The target was a DUF3224 domain-containing protein from Jaapia argillacea MUCL 33604.

Target sequence (residues cited without a prefix): MPSIYTSTVMNKWDEDQTIEDTPRVTPAHAIFDLPEVKGKTATELIMSHLPDGNAAYVYAETITAEDFDGKKGSFIVQGSGIWDGKEHKATGTFEVVEGSGTGELKGIKGKGFSENTPKHGYRFEVTF

Starting antibody Fv (heavy chain H: and light chain L:, each numbered sequentially): VH: EVQLVQSGAEVKKPGASVKVSCKASGYNITSYYMYWVRQAPGQGLEWIGEIYAGFDEKNFNEKFKSRATLTVDTSTSTAYLELSSLRSEDTAVYYCARLNLRSYWGQGTLVTVSS VL: DIQMTQSPSSLSASVGDRVTITCKASQNIYKVLAWFQQKPGKAPKGLIYSADTLQSGVPSRFSGSGSGTDFTLTISSLQPEDFATYYCQQDFDDSLTFGQGTKVEIK

In silico complex, binder last:
């Protein structure tokens, strides 16, 4: 299957920035725009902030797209990643939650990657 | 509405420095990369570098890396390009731009470098 | 490192013509490609981003297509205000590059 790719553009990041303790665990809520699929996310994260300024995170997110390889619909992914506090880069993997697809994305399944090439984006390896 | 308004034209001698400003309005300057691009007379567009003010992350065209400084003052929503050790071939119109979604361009700043 | 090659370098056309400009990337950039219009003495103006998403306020006679390495800008019915130079631009890697431009002139 050819890979589907979209850059990610932060629209909103809602996390309590006044907490200074490390290590700490904080919830975050985010919205990312996904221009190459004409979409966006609604993302719920748990951030594990480390003393060295790095972080690890897990998340679930709804992706809504008008043009996901020519298809319109939504689906959910769940994943994890790391934040490199020095390079300001996020890297991770995610899986499609089977059964979450709507519209023309019904039956979507597979996985994807959060990459920095060189700007942050998602690369999907999915089937319908 | 998104607007990028740049400082006025500059005339400089070889060896000097120039600092071009770009004031952003209509969006949060910390949420997008700001790009700097130049265009020499009769030539195409040449990327200088980019800055993401949210994390003070910068990328440069290697041609300019040793001479270019990119900064953002978030309190005034203003980006700056400083280019040092100017040469006559640095004569160009310098643009700031936001390019990674809908693109928006400043009006350009002519920098003329002559003896 | 990613090179962007536009074709043709220039073309002559009449009002009402369908105009097609192509852009080829030296490697896969998926759909991370934008198109710009520039008139003499003016800043570039964005037309299309993400290969085929029309920027707000841009007339619907402009369209983009393609993914991977081969991209096309189409003007379905050329208008007098469309005589300009057009650039493609990739932002997939950290070495942002522009095509060399395509000048669209009055026939």
């Amino acid at each position: 299957m050819p890979s589907i790719y979209t850059s990610t553009v932060m629209n909103k990041w809602d996390e309590d920035q006044t907490i200074e303790d490390t290590p700490r665990v904080t919830p975050a809520h985010a919205i990312f725009d996904l221009p190459e699929v004409k979409g966006k996310t609604a993302t719920e994260l748990i951030m594990s902030h480390l003393p060295d300024g790095n972080a690890a995170y897990v998340y679930a997110e709804t992706i809504t797209a008008e043009d996901f390889d020519g298809k319109k619909g939504s689906f959910i992914v769940q994943g994890s990643g790391i934040w490199d506090g020095k390079e300001h880069k996020a890297t991770g993997t995610f899986e499609v939650v089977e059964g979450s697809g709507t519209g023309e994305l019904k039956g979507i399944k597979g996985k994807g990657f959060s990459e920095n090439t060189p700007k942050h984006g998602y690369r999907f390896e999915v089937t319908f | 509405e998104v607007q990028l308004v740049q400082s006025g034209a500059e005339v400089k001698k070889p060896g000097a420095s120039v600092k071009v400003s770009c004031k952003a309005s209509g969006y949060n300057i910390t949420s997008y990369y700001m790009y700097w691009v130049r265009q020499a007379p009769g030539q195409g567009l040449e990327w200088i570098g980019e800055i993401y003010a949210g994390f003070d992350e910068k990328n440069f065209n290697e041609k300019f890396k040793s001479r270019a400084t990119l900064t953002v003052d978030t309190s005034t929503s203003t980006a700056y390009l400083e280019l040092s050790s100017l040469r006559s071939e640095d004569t160009a119109v310098y643009y700031c731009a936001r390019l990674n979604l809908r693109s928006y361009w400043g009006q350009g700043t002519l920098v003329t470098v002559s003896s | 490192d990613i090179q962007m090659t536009q074709s043709p370098s220039s073309l002559s056309a009449s009002v009402g013509d369908r105009v097609t400009i192509t852009c080829k990337a030296s490697q896969n950039i998926y759909k991370v490609l934008a198109w710009f219009q520039q008139k003499p003495g003016k800043a570039p103006k964005g037309l299309i981003y993400s290969a085929d998403t029309l920027q707000s306020g841009v007339p619907s006679r402009f369209s983009g297509s393609g993914s991977g390495t081969d991209f096309t800008l189409t003007i379905s019915s050329l208008q007098p205000e469309d005589f300009a130079t057009y650039y493609c631009q990739q932002d997939f890697d950290d070495s942002l590059t522009f095509g060399q431009g395509t000048k669209v002139e009055i026939k």

Every structure and outcome described here was computed, and none was measured experimentally.

## Trial 1: CDR-H2 and CDR-L2

With H:E50K + L:S50I, binding was predicted to be severely compromised. In the starting design, H:Glu50 formed a salt bridge with Lys119, while L:Ser50 lay against Pro35 and hydrogen-bonded to Glu36. The variant could not be placed reliably on the target. Facing Lys119 with a like charge and removing the serine hydroxyl were both plausible causes.

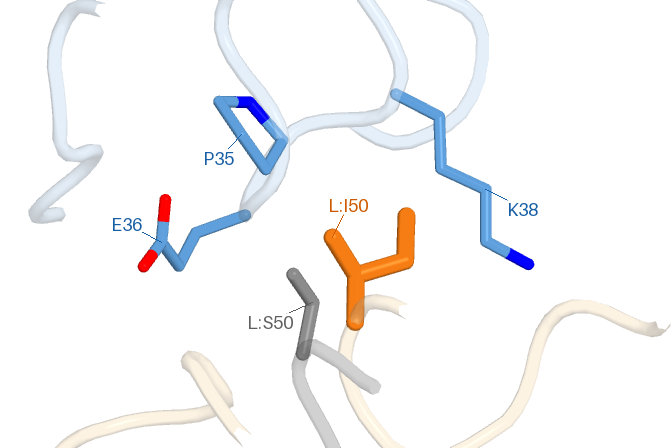
L:S50I, with the old side chain in gray, the new one in orange and target residues Pro35, Glu36 and Lys38 in blue. Each close-up shows one of several predicted models, with close polar atoms joined by dashes; the text counts only contacts that most of the models share.

## Trial 2: CDR-H3 and CDR-L3

The model suggested that H:R102D + L:L96A left affinity higher than before, and both substitutions were carried forward. Neither position touched the target consistently, before or after. Elsewhere, H:Phe55 gained contact with Met10 and H:Asn100 with Val9, while L:Phe92 lost Thr117. The benefit was probably indirect, perhaps arising from how the loops settled.

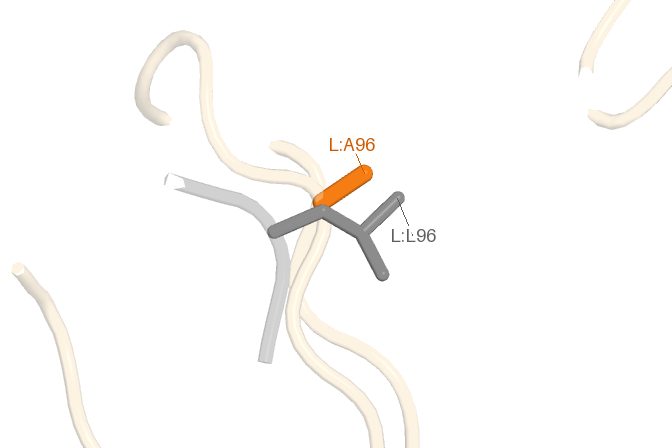
L:L96A, with no target residue near enough to be drawn.

## Trial 3: CDR-L2 and CDR-L3

Predicted binding strength for L:S50Y + L:D93L was far lower than for the best design so far. L:Ser50 had hydrogen-bonded to Glu36 and the Pro35 backbone, and L:Asp93 had rested on Pro118. No dependable complex emerged. Tyrosine may have been too large for the serine's niche, although the leucine could also have contributed.

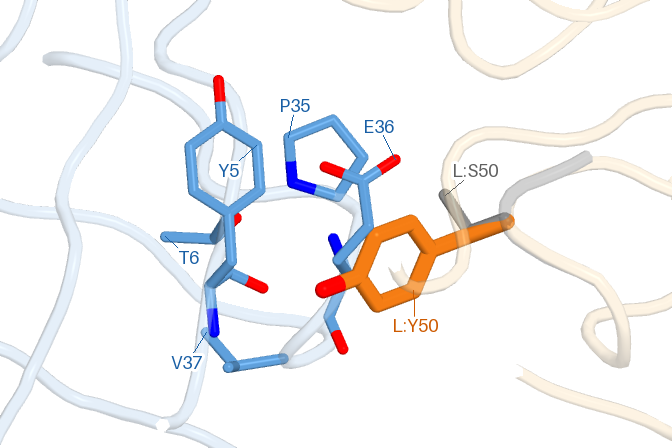
L:S50Y laid onto the earlier design's pose, near target residues Tyr5, Pro35 and Glu36.

## Trial 4: CDR-H2 and CDR-L1

H:Y52L + L:V32N gave a much worse predicted binder. L:Val32 had packed against Tyr5 and Glu36, whereas asparagine only grazed them, and the hydrogen bond from L:Ser50 to Glu36 disappeared. H:Leu52 also lost the tyrosine's marginal contact with Met10. A polar amide seemed a poor replacement for valine beside an aromatic ring, but its effect was not isolated.

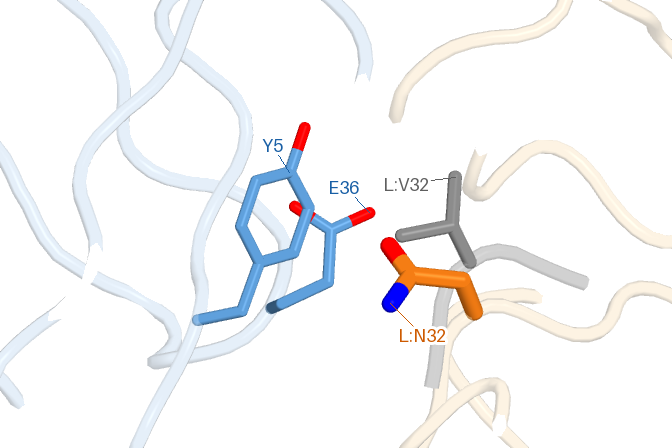
L:V32N beside target residues Tyr5 and Glu36.

## Trial 5: CDR-L2

The computed result of L:S50T + L:T53I was far poorer binding. L:Ser50 had fitted against Pro35 and Glu36, while L:Thr53 had only brushed Lys38. The variant's placement was too uncertain to assign contacts. Threonine retains a hydroxyl, so if that substitution was responsible, even one added methyl group may have disturbed the hydrogen bonds.

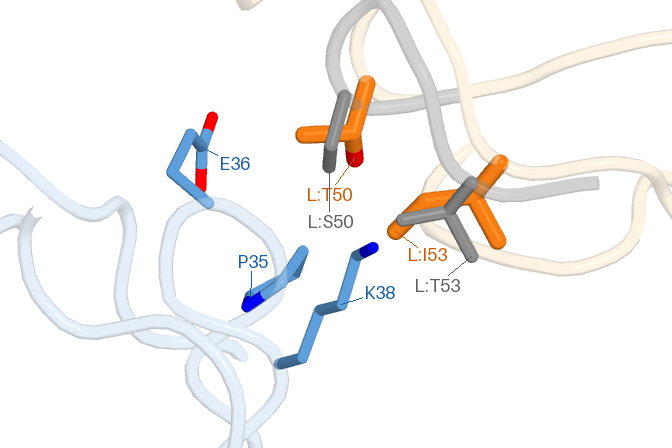
L:S50T + L:T53I with target residues Pro35, Glu36 and Lys38.

## Trial 6: CDR-H3 and CDR-L1

Compared with the best design so far, the binder carrying H:L101E + L:Y30L showed a large loss of predicted affinity. H:Leu101 had covered Asp33 and Pro35, and L:Tyr30 had leaned on Tyr5. Without a reliable complex, the causes could only be inferred: glutamate may have repelled Asp33, and leucine offered Tyr5 no aromatic partner.

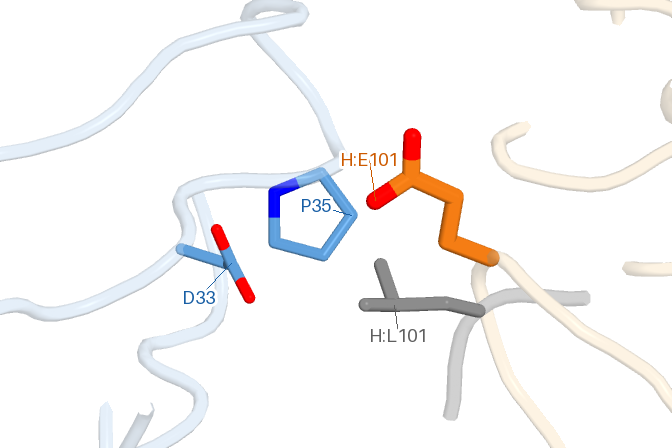
H:L101E superimposed on the earlier design's pose, beside target residues Asp33 and Pro35.

## Trial 7: CDR-H3 and CDR-L2

Making H:L101H + L:S50H was expected to impair binding greatly. Both original residues had touched Pro35, and the model found no convincing arrangement with the histidines. The polar imidazole ring probably reproduced neither the aliphatic surface of leucine nor the short reach of serine.

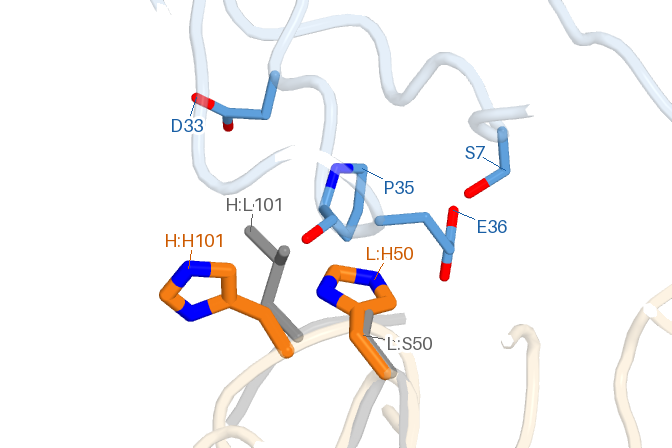
H:L101H + L:S50H overlaid on the earlier design's pose, with target residues Ser7, Asp33, Pro35 and Glu36.

## Trial 8: CDR-L3

The model indicated that L:F92I + L:D94V lowered affinity. L:Ile92 still met Tyr5 and Pro118, as phenylalanine had, while L:Val94 lost the aspartate's faint contacts with Pro118 and Lys119. These small differences explained little, though a flat ring may have suited Tyr5 and Pro118 better than a branched chain.

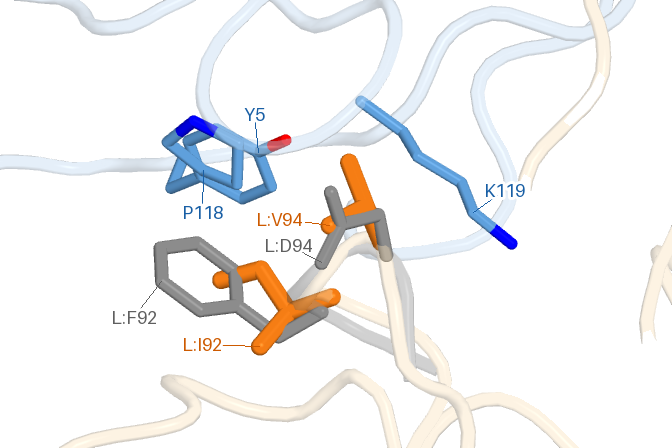
L:F92I + L:D94V with target residues Tyr5, Pro118 and Lys119.

## Trial 9: CDR-H3 and CDR-L1

Modelled binding strength for H:L101K + L:K31A fell far below that of the best design so far. H:Lys101 formed a salt bridge with Asp33 in place of leucine's packing against Asp33 and Pro35. L:Ala31 gave up the salt bridge to Asp67 and scarcely reached Glu36, and H:Phe55 lost a backbone hydrogen bond to His88. The new charge pair apparently could not repay these losses.

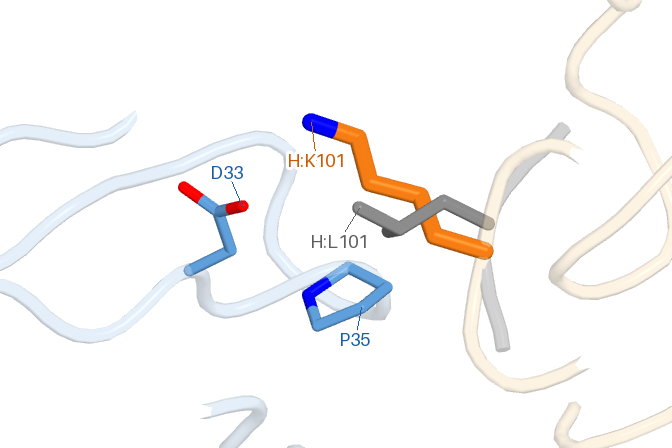
H:L101K beside target residues Asp33 and Pro35.

## Trial 10: CDR-H2 and CDR-L3

H:D56G + L:D91Y produced a worse binder in the prediction. H:Gly56 made a backbone hydrogen bond to His88, which aspartate had only skimmed, and L:Tyr91 exchanged a salt bridge with Lys119 for a hydrogen bond to Glu36. Packing was also lost between H:Asn100 and Val9, H:Leu101 and Asp33, and L:Tyr49 and Pro35. The new hydrogen bonds seemed worth less than the interactions surrendered.

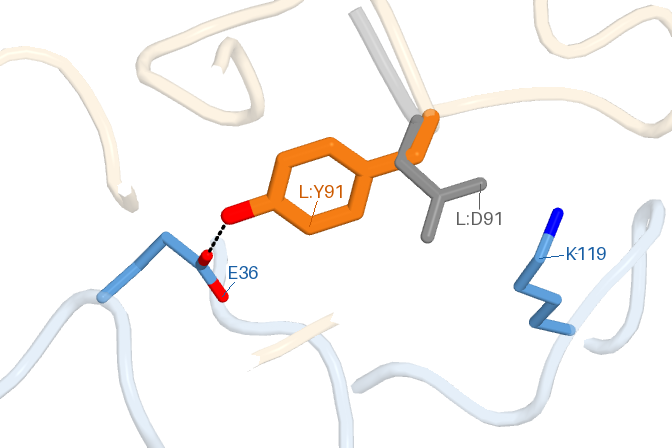
L:D91Y with target residues Glu36 and Lys119.

## Trial 11: CDR-H3 and CDR-L2

The net prediction for H:N100Q + L:D52S was improved binding, and the pair was retained. H:Gln100 lay against Val9, as asparagine had. L:Asp52 had formed a salt bridge with Lys38 but also sat near the like-charged Asp67, whereas serine made no lasting contact. Relief of that repulsion may have helped, as may the longer glutamine or a new salt bridge between L:Asp94 and Lys89.

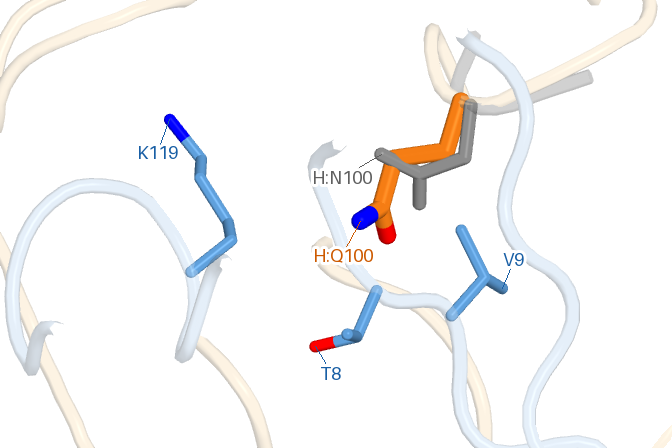
H:N100Q with target residues Thr8, Val9 and Lys119.

## Trial 12: CDR-L1

Relative to the best design so far, L:I29V + L:K31I showed a loss of computed affinity. Neither L:Ile29 nor its replacement engaged the target steadily, and L:Ile31 kept the lysine's contact with Glu36. H:Tyr33 even gained a hydrogen bond to the Lys119 backbone, and H:Glu57 reached His88. The contacts thus did not explain the decline, though removing a positive charge beside an acidic residue may have mattered.

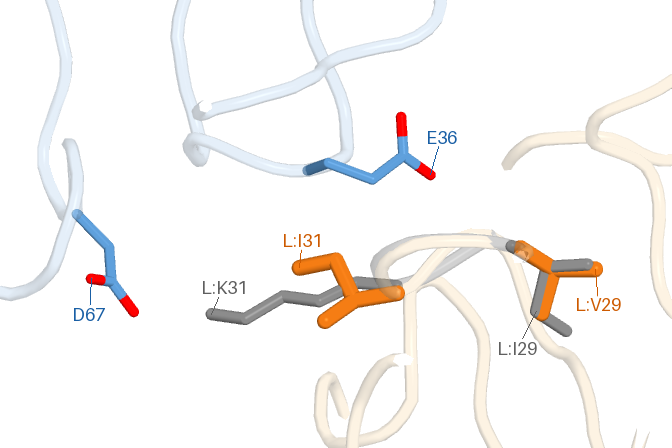
L:I29V + L:K31I with target residues Glu36 and Asp67.

## Trial 13: CDR-H2

With H:Y52I + H:G54F, binding was predicted to improve, and both substitutions were kept. H:Ile52 relinquished the tyrosine's contact with Met10, but H:Phe54 packed against both Met10 and Trp13, where glycine had made no stable contact. H:Ser31 also reached Met10 and L:Asp94 settled on Pro118, while the salt bridges from H:Glu57 and L:Asp94 to Lys89 disappeared. Fuller burial of the hydrophobic patch plausibly outweighed those losses.

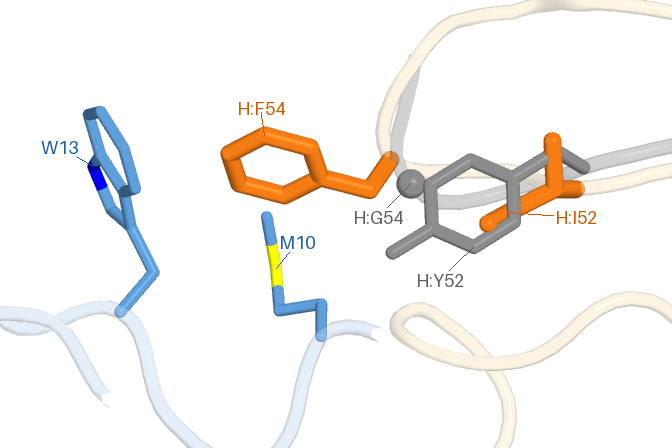
H:Y52I + H:G54F beside target residues Met10 and Trp13.

## Trial 14: CDR-H1 and CDR-L1

According to the model, H:Y33H + L:V32S left affinity lower than before. H:His33 preserved the contact with Lys119, while L:Ser32 replaced valine's packing against Tyr5 and Glu36 with a hydrogen bond to Glu36. L:Ser50 lost its own bond to that glutamate and L:Asp94 left Pro118, although L:Phe92 gained a main-chain hydrogen bond with Lys119. As in trial 4, a polar replacement for L:Val32 appeared to unsettle L:Ser50.

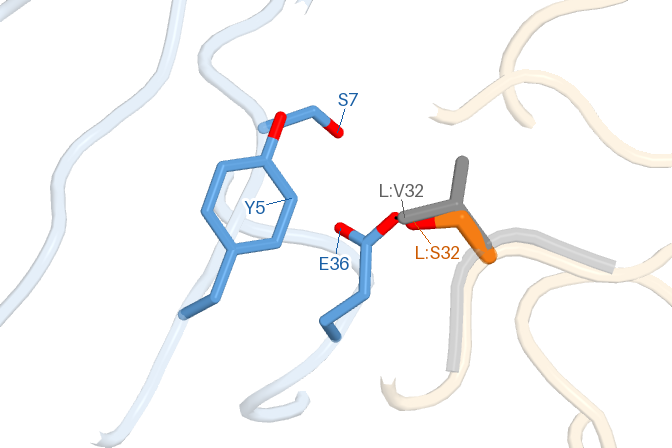
L:V32S with target residues Tyr5, Ser7 and Glu36.

## Trial 15: CDR-L1 and CDR-L3

Expected binding strength for L:K31Y + L:D94Y was lower than for the best design so far. L:Lys31 had packed against Glu36 and paired with Asp67, whereas tyrosine merely grazed Glu36. L:Tyr94 met Asn116 and Lys119 instead of Pro118, L:Phe92 gained a main-chain hydrogen bond with Lys119, and L:Ser50 lost its packing against Pro35. The missing positive charge was again a plausible cause, though never tested alone.

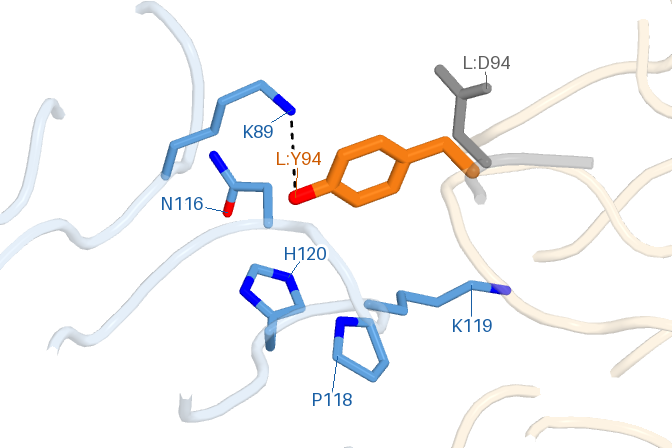
L:D94Y with target residues including Asn116, Pro118 and Lys119.

## The resulting design

The best design overall came from trial 13 and was predicted to bind far better than the starting antibody, with a confidently modelled interface. It carried H:Y52I + H:G54F + H:N100Q + H:R102D + L:D52S + L:L96A.

Final sequence: VH: EVQLVQSGAEVKKPGASVKVSCKASGYNITSYYMYWVRQAPGQGLEWIGEIIAFFDEKNFNEKFKSRATLTVDTSTSTAYLELSSLRSEDTAVYYCARLQLDSYWGQGTLVTVSS VL: DIQMTQSPSSLSASVGDRVTITCKASQNIYKVLAWFQQKPGKAPKGLIYSASTLQSGVPSRFSGSGSGTDFTLTISSLQPEDFATYYCQQDFDDSATFGQGTKVEIK

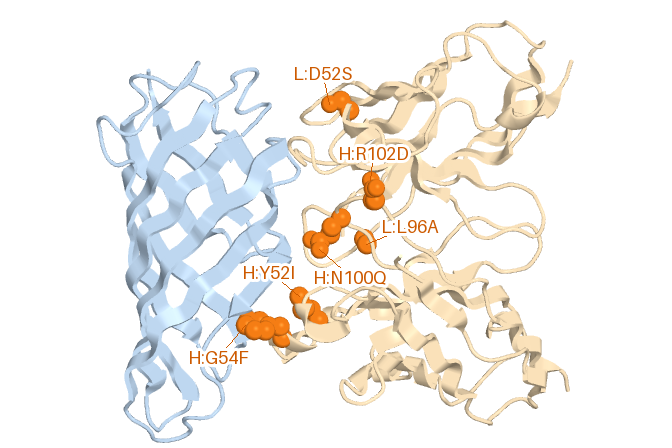
The final complex, with the target in pale blue, the binder in pale orange and side chains that differ from the start as orange spheres.

Because substitutions were always paired, preferences at single positions remained inferences. The predictions favored surrounding target Lys119 with the acidic H:Glu50 and L:Asp91, supported by H:Tyr33 and H:Tyr35. Near Glu36 and Asp67, they favored a positive L:Lys31 and a neutral L:Ser52. Aromatic or aliphatic side chains suited the nonpolar surfaces: H:Phe54 on Met10 and Trp13, H:Phe55 on Trp83 and His120, H:Leu101 on Val9 and Pro35, and L:Tyr30, L:Val32 and L:Phe92 around Tyr5.

The predictions also favored keeping the small, hydrogen-bonding L:Ser50 against Pro35 and Glu36, since every variant that enlarged it fared far worse. The other changes to avoid were polar or charged replacements for H:Leu101, polar replacements for L:Val32, and removal of L:Lys31 or of either acid paired with Lys119, even where a new hydrogen bond or salt bridge appeared in exchange.